# Fitting a minibinder to a Pseudoalteromonas TPR protein

The target was a tetratricopeptide SHNi-TPR domain-containing protein from Pseudoalteromonas, possibly a single domain of it. Its binding site was mostly helical, with a hydrophobic middle bordered by polar and charged side chains.

Target sequence: MALIEQPESSIDTPLEYALAPWQYAIKTGNHAFQHGQFDSARDKYQSALNLAGHLLERFVKSEASDEQLTAIEHCCPALVVAAHNLADCFLALSKPERACQQLIEVHTAILHLVENASIEIVEIACHHLHKTRQELINFASCHPHLPELIEQVNMAMEGGFNRPHIVH

The starting 88-residue minibinder: MSAEELLEELEERLAELEAEAEDDDDEDDDDAEHRRIQRAALEGMRERIEEGDEEARDIVEEVLTSGMPKDEVNALLATLFHFLPRAA

Predicted starting complex, target first:
């Protein structure tokens, strides 16, 4: 999980406590992963992913405000971290198709924000696009024996051509 | 769902959290804090709905009718409670 440090805002204390359920899911998932309990880690990371996804979707639909932008600043990396940890779990479970799916889905979710959201949200989302793209490249590099998944990765990375605000 | 139905569902979930606390002798500090956070949020949502807070009612109804697993529902409500504005 990325370290989240915030300047003073109208949601100083509530935001840190609001993400405690996400942090709990990640922390317990990491504990399970480190002990080789990959089914348990998968379930915890899936819960973290679902939570971050619901929050991000809700705040993207909300009225424009500094509170909205602050929430999205935290929900974007929370989504990416959970998705990448879940993908690592699927690889540990020998399920590379499921890992690939998670990597593509989170990359596509970030691209969707860049394509469809306000300029302020686009700027937030673009900071994470490099990381989601790099993880897809890493997956393809590590799995040369899975050409159908590599093709899916390549197609997902090309999905940004219709977004004039995206350079890469 | 009516407000009464939502309050009844919240009471049921609060009772379930209490039952889980009584049955878990091996609970560590992180698990206890997690349950405490969820209980406080469900209690807070109940109070807001009892006071007529339409936003809290709408949030609880949306989340409870979402079809999500129970523990994910509780986590989402715990998070969303902290984003509710103070009373108008």
């Amino acid at each position: 999980m990325a370290l989240i440090e915030q300047p003073e805002s109208s949601i100083d204390t509530p935001l840190e406590y609001a993400l405690a359920p996400w942090q709990y899911a990640i922390k317990t998932g990491n504990h399970a992963f480190q002990h080789g309990q990959f089914d348990s880690a998968r379930d915890k990371y899936q819960s973290a992913l679902n939570l971050a996804g619901h929050l991000l979707e809700r705040f993207v639909k909300s009225e424009a405000s500094d509170e909205q932008l602050t929430a999205i600043e935290h929900c974007c990396p929370a989504l990416v971290v959970a998705a990448h940890n879940l993908a690592d779990c699927f690889l540990a479970l020998s399920k590379p198709e499921r890992a690939c799916q998670q990597l593509i889905e989170v990359h596509t979710a970030i691209l969707h924000l860049v394509e469809n959201a306000s300029i302020e949200i686009v700027e937030i989302a673009c900071h994470h696009l490099h990381k989601t793209r790099q993880e897809l490249i890493n997956f393809a590099s590590c799995h040369p024996h899975l050409p159908e998944l590599i093709e899916q990765v390549n197609m997902a990375m090309e999905g940004g051509f219709n977004r004039p605000h995206i350079v890469h | 769902m009516s407000a009464e139905e939502l309050l009844e569902e919240l009471e049921e979930r609060l009772a379930e959290l209490e039952a889980e606390a009584e049955d878990d002798d091996d609970e560590d500090d992180d698990d206890a804090e997690h349950r405490r956070i969820q209980r406080a949020a469900l209690e807070g949502m109940r109070e807001r709905i009892e006071e007529g807070d339409e936003e809290a009612r709408d949030i609880v109804e949306e989340v409870l009718t979402s079809g999500m697993p129970k523990d994910e529902v509780n986590a989402l409500l715990a998070t969303l409670f902290h984003f509710l504005p103070r009373a108008a």

Binder helix 4 lay across the target's Ala18, Leu51, Leu55 and Phe59, while helix 2 met target Tyr24 and Lys27, and helix 3 reached target Arg58. Every structure and binding outcome here was computed, and none was measured in the lab. A script chose the substitutions, all in the binder, and each mutant was built from the running best and compared with it.

## The polar rim

The first mutant carried E62L, in helix 3. It was predicted to bind far more weakly than the starting design. Glu62 had formed a salt bridge with target Arg58, which leucine cannot do. The mutant could not be placed reliably on the target, suggesting that this charge pair helped position the binder.

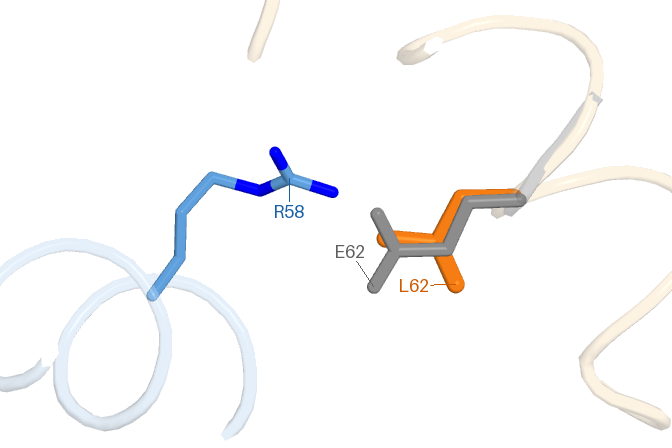
E62L near target Arg58, laid onto the earlier design's pose, with the old side chain gray, the new one orange and target residues blue. Only one of the repeated predictions is pictured each time, with dashes for its possible hydrogen bonds; the discussion ignores those that don't recur across predictions.

Together, D30E and D31G in helix 2 and H82Y in helix 4 hurt predicted binding. Glu30 kept the salt bridge to target Lys27, but Gly31 gave up aspartate's hydrogen bond to target Tyr24 and most of its packing there. Tyr82 still met target Tyr17 and Ala18, though no longer Pro14. The binder also shifted, and no single substitution could be blamed.

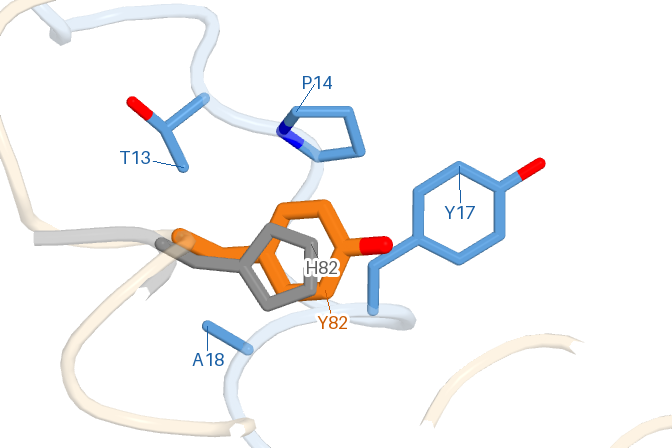
H82Y beside target Pro14, Tyr17 and Ala18.

## Helix 4 and the tail beyond it

After T79S, in helix 4, modelled binding was better than that of the running best. Serine kept threonine's hydrogen bond to the backbone of target Ala18 and its packing on Leu55, while no longer pressing against Ala18. Binder Ile59 also came into contact with target Arg58. Shedding a methyl group may have let the helix settle more comfortably. T79S was carried forward.

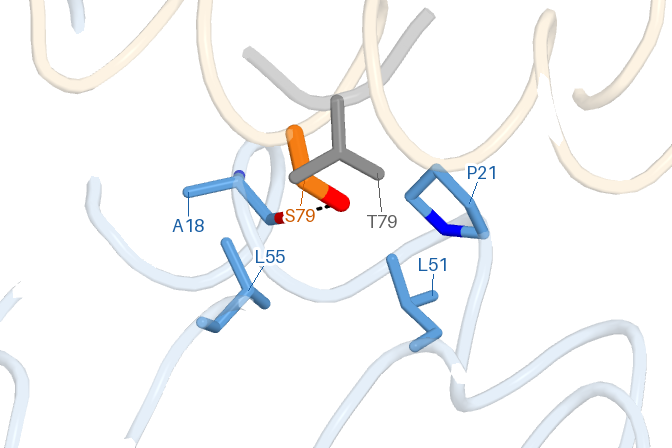
T79S among target Ala18, Pro21, Leu51 and Leu55.

With R86W, in the C-terminal loop, the binder was predicted to bind far more strongly. Neither arginine nor tryptophan touched the target consistently, so direct contacts did not explain the gain. The effect may have been indirect, since binder Leu80, His82 and Phe83 picked up packing on target Phe59, Pro14 and Leu19, respectively. This mutant became the running best.

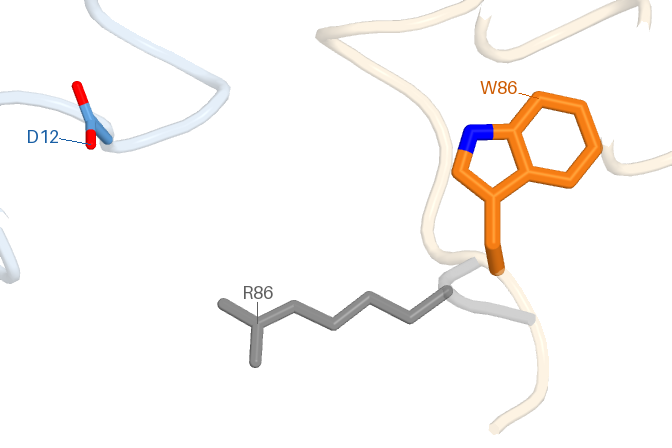
R86W with target Asp12.

## Around the target's Tyr17 and Asn50

The combination of I37V and A40I in helix 2 with A75S in helix 4 helped predicted binding. Val37 kept isoleucine's contacts with target Tyr17 and Ala20 and added Pro21. Ile40 reached Tyr17, where alanine had made no lasting contact, and position 75 moved its packing from target Leu51 to Pro21. Fuller coverage of this patch was a plausible cause, although the individual contributions were unknown. All three were kept, giving a new running best.

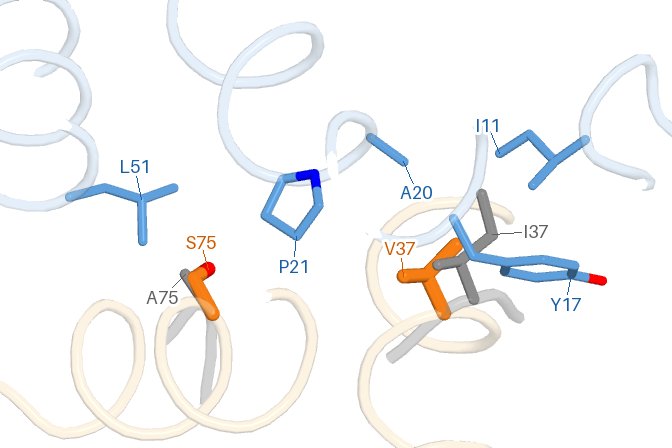
I37V and A75S near target Tyr17, Ala20, Pro21 and Leu51.

Computed binding after E72D, in helix 4, was on par with that of the running best. Glutamate had hydrogen-bonded to target Ser47 and Asn50, while the shorter aspartate reached only Ser47. The Asn50 bond therefore seemed dispensable, but with no gain to show, Glu72 stayed.

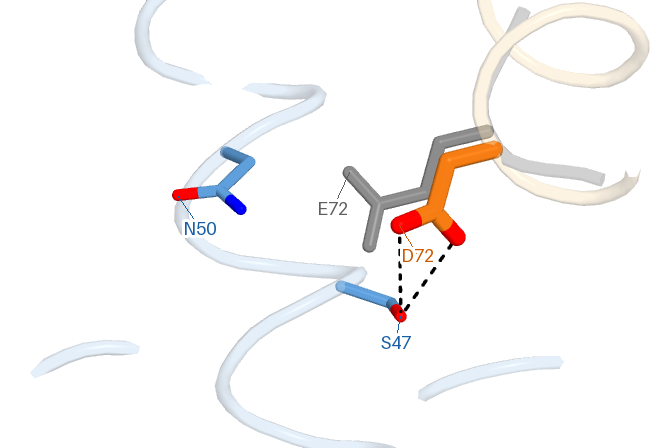
E72D beside target Ser47 and Asn50.

The H82L mutant was predicted to bind more weakly than the running best. Leucine packed on target Tyr17 and Ala18, just as histidine had. The losses came in helix 2, where binder Arg36 and Val37 let go of Tyr17 and Glu33 left target Ile11. Histidine's flat, polar ring may have supported that neighbouring arrangement.

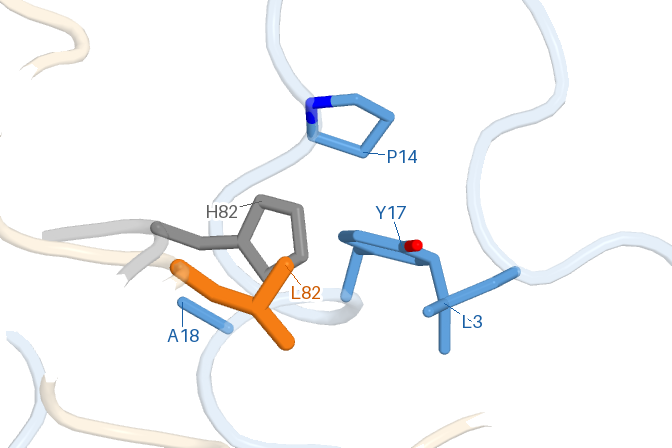
H82L near target Pro14, Tyr17 and Ala18.

## The hydrophobic middle

H34W and R36F in helix 2, combined with F83W in helix 4, badly hurt predicted binding. His34 had rested on target Tyr24, Arg36 had hydrogen-bonded to Tyr17, and Phe83 had filled a pocket lined by target Ala18, Leu19, Leu55, Phe59, Ala71 and Cys75. No dependable arrangement of the complex emerged. Crowding or the missing hydrogen bond could have been responsible, but the effects could not be separated.

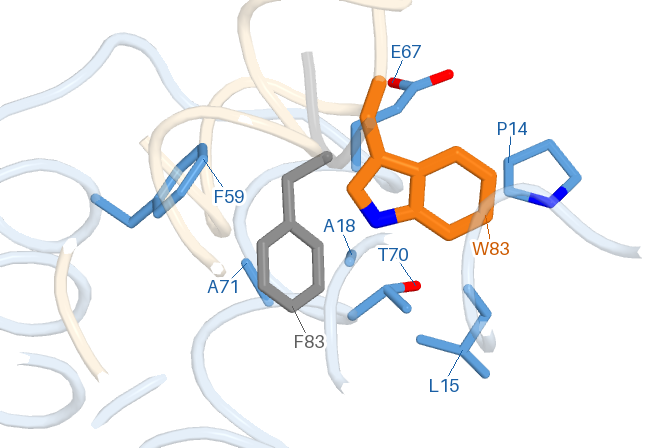
F83W laid onto the earlier design's pose, near target Leu15, Ala18, Phe59 and Ala71.

Modelled binding after L80D, in helix 4, was worse than that of the running best. Aspartate gained a salt bridge to target Arg58 and a hydrogen bond to His54, but abandoned leucine's packing on Leu55 and Phe59. The new polar bonds apparently did not repay the loss of hydrophobic cover.

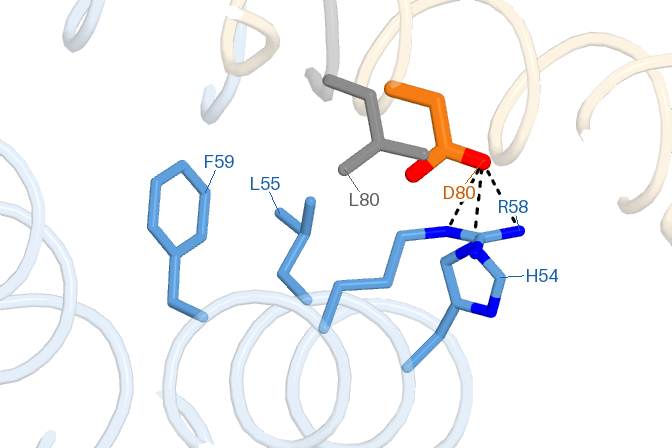
L80D among target His54, Leu55, Arg58 and Phe59.

One helical turn away, L76F gave a binder predicted to bind more weakly. Phenylalanine met the same target residues as leucine: Leu51, His54 and Leu55. However, binder Glu72 lost its hold on target Ser47, and Glu33 on Ile11, suggesting that the larger ring nudged other contacts apart.

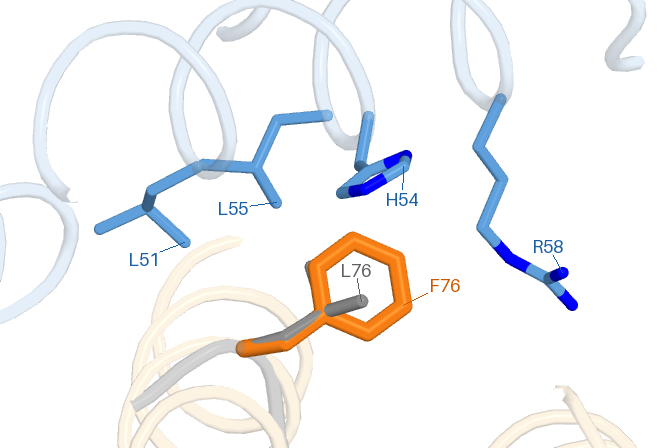
L76F against target Leu51, His54 and Leu55.

The F83S change was roughly neutral for predicted binding. Serine gave up most of phenylalanine's pocket, keeping target Phe59 and hydrogen-bonding to Arg58. The binder shifted, with its Glu55 replacing Glu62 as the partner of Arg58 and its Trp86 landing on target Pro14. These new contacts may have offset the losses. The running best kept Phe83.

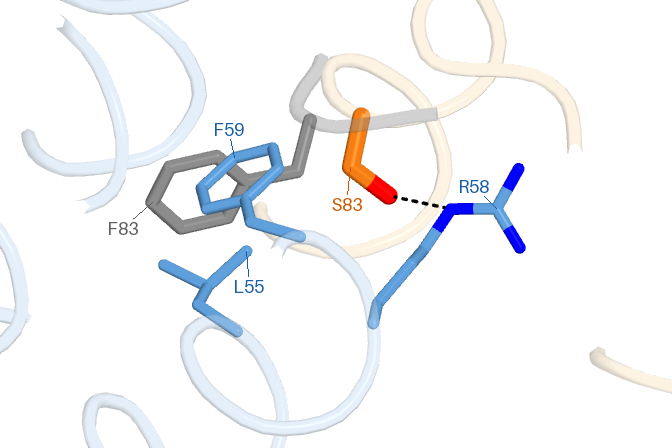
F83S near target Leu55, Arg58 and Phe59, with the old binder laid onto the new pose.

After F83Y, computed binding was worse than that of the running best. Tyrosine retained target Ala18, Phe59 and Ala71 but lost Leu19, Leu55 and Cys75, and helix 2 loosened from target Tyr17 and Ile11. The added hydroxyl probably kept the ring from seating as well in this nonpolar pocket.

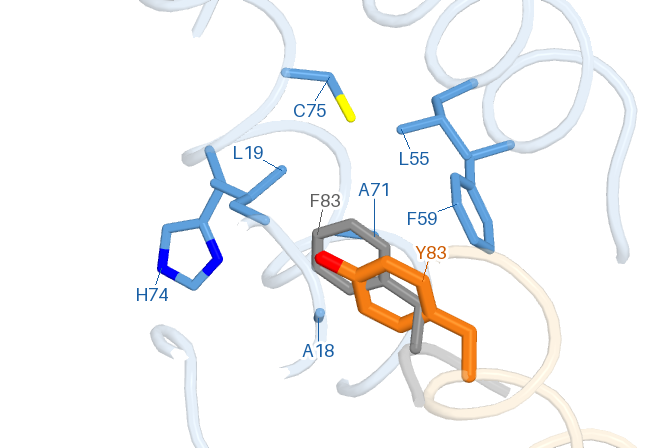
F83Y among target Ala18, Leu19, Leu55, Phe59, Ala71 and Cys75.

## The flanking contacts

The I59V mutant, altered in helix 3, was predicted to bind about as strongly as the running best. Isoleucine had leaned on target Arg58, which the shorter valine only grazed. That packing seemed to matter little, and the substitution was not kept.

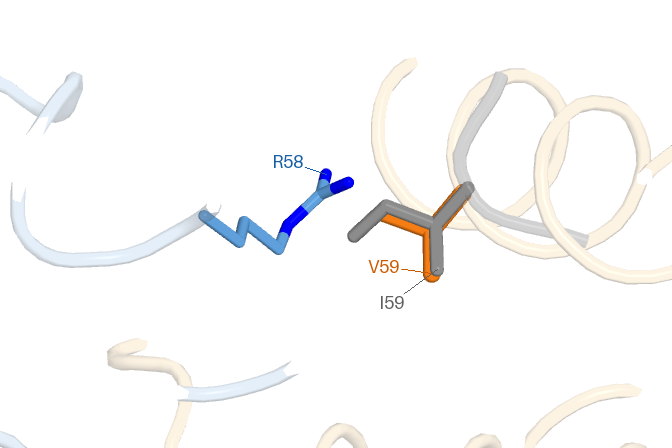
I59V beside target Arg58.

In helix 2, E33D was also about neutral for predicted binding. Glutamate had packed on Ile11 in a target loop, whereas aspartate just brushed Ser10 and Ile11. Binder Arg36 also lost its hydrogen bond to target Tyr17. Neither contact appeared essential, and Glu33 remained.

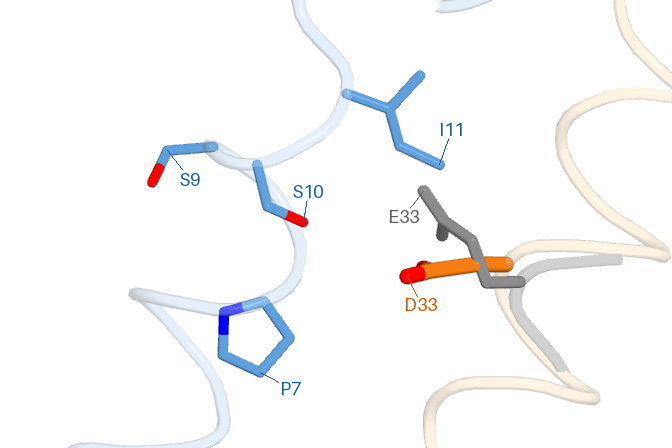
E33D near target Ser9, Ser10 and Ile11.

## The surface between the target's Ala18 and Phe59

Modelled binding after F83I was worse than that of the running best. Of phenylalanine's pocket contacts, isoleucine kept only target Phe59. The binder shifted, bringing its Trp86 onto target Leu15 and Phe59 but costing helix 2 contacts with Tyr17 and Ile11. Hydrophobicity alone seemed insufficient: the branched side chain neither filled the pocket nor offered serine's hydrogen bonding.

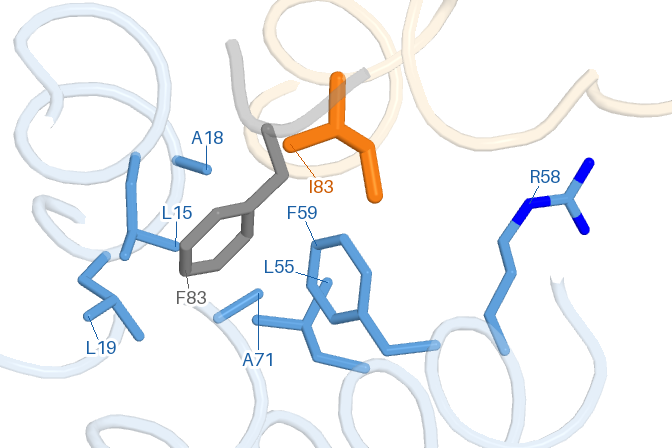
F83I among target Ala18, Leu19, Leu55, Phe59 and Ala71.

A mutant combining I40K, M68E and F83K was predicted to bind far more weakly. Lys40 scarcely reached target Tyr17, Glu68 lost methionine's packing on target His54 from the loop before helix 4, and Lys83 retained only Phe59 as the binder shifted. Charges probably suited these packing positions poorly, though each one's share of the damage was unknown.

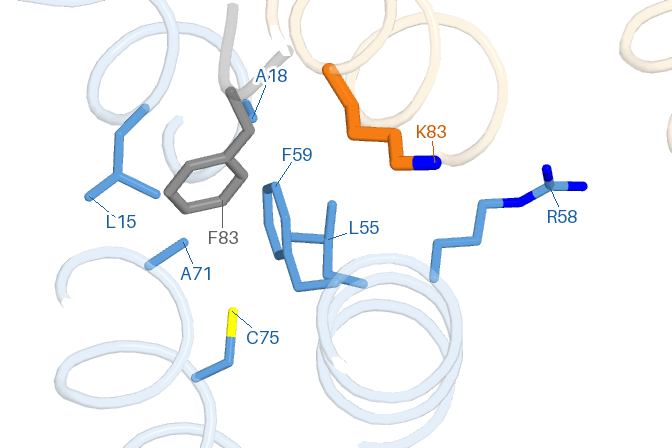
F83K near target Ala18, Leu55, Arg58 and Phe59.

The S79P change sharply hurt predicted binding. Proline packed on target Ala18 and Leu55 but could not make serine's hydrogen bond to the Ala18 backbone, and binder Phe83 lost target Leu55 and Cys75. Proline also lacks the backbone NH that stabilises a helix, so both the missing bond and local distortion may have contributed.

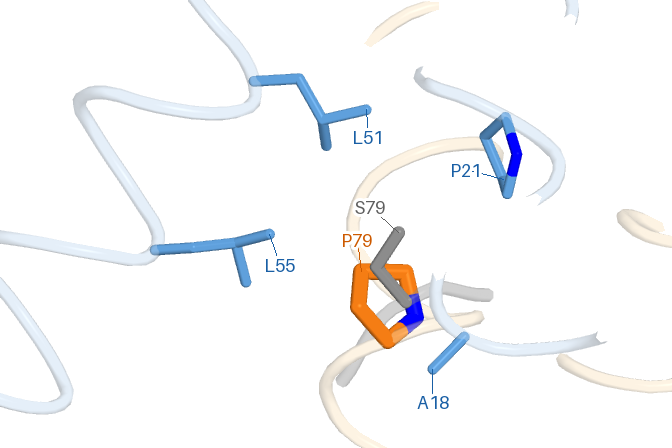
S79P among target Ala18, Pro21, Leu51 and Leu55.

## What this target wants

The best design overall carried I37V, A40I, A75S, T79S and R86W. It was predicted to bind far more strongly than the start, with a confidently modelled interface.

Final sequence: MSAEELLEELEERLAELEAEAEDDDDEDDDDAEHRRVQRIALEGMRERIEEGDEEARDIVEEVLTSGMPKDEVNSLLASLFHFLPWAA

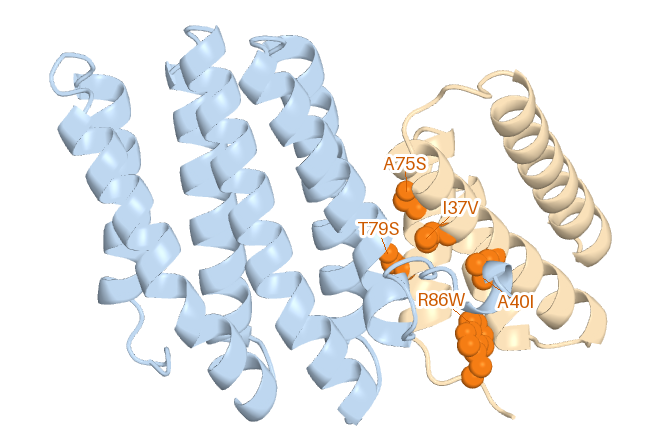
The final complex, with the target pale blue, the binder pale orange and side chains that differ from the start as orange spheres.

The predictions favored an interface centred on binder helix 4, with leucines at 76 and 80 covering the target surface around Leu55, a small hydroxyl side chain at 79 bonding to the Ala18 backbone, and histidine at 82. Phenylalanine filled the pocket best from position 83, although serine matched its predicted binding in a shifted arrangement. Tryptophan at 86 was strongly favored over arginine despite making no steady contact.

Around that centre, the predictions favored an acidic residue at binder position 62 facing target Arg58, and Val37, Ile40 and Ser75 as a set over the target's Tyr17 and Pro21. Binder Asp30, Asp31 and His34 covered the target's Tyr24 and Lys27 edge, but were never tested singly. Positions 33, 59 and 72 tolerated shorter side chains. The predictions argued against leucine at 62 or 82, a larger ring at 76, proline at 79, tyrosine or isoleucine at 83, and trading the hydrophobic packing at 80 for a salt bridge.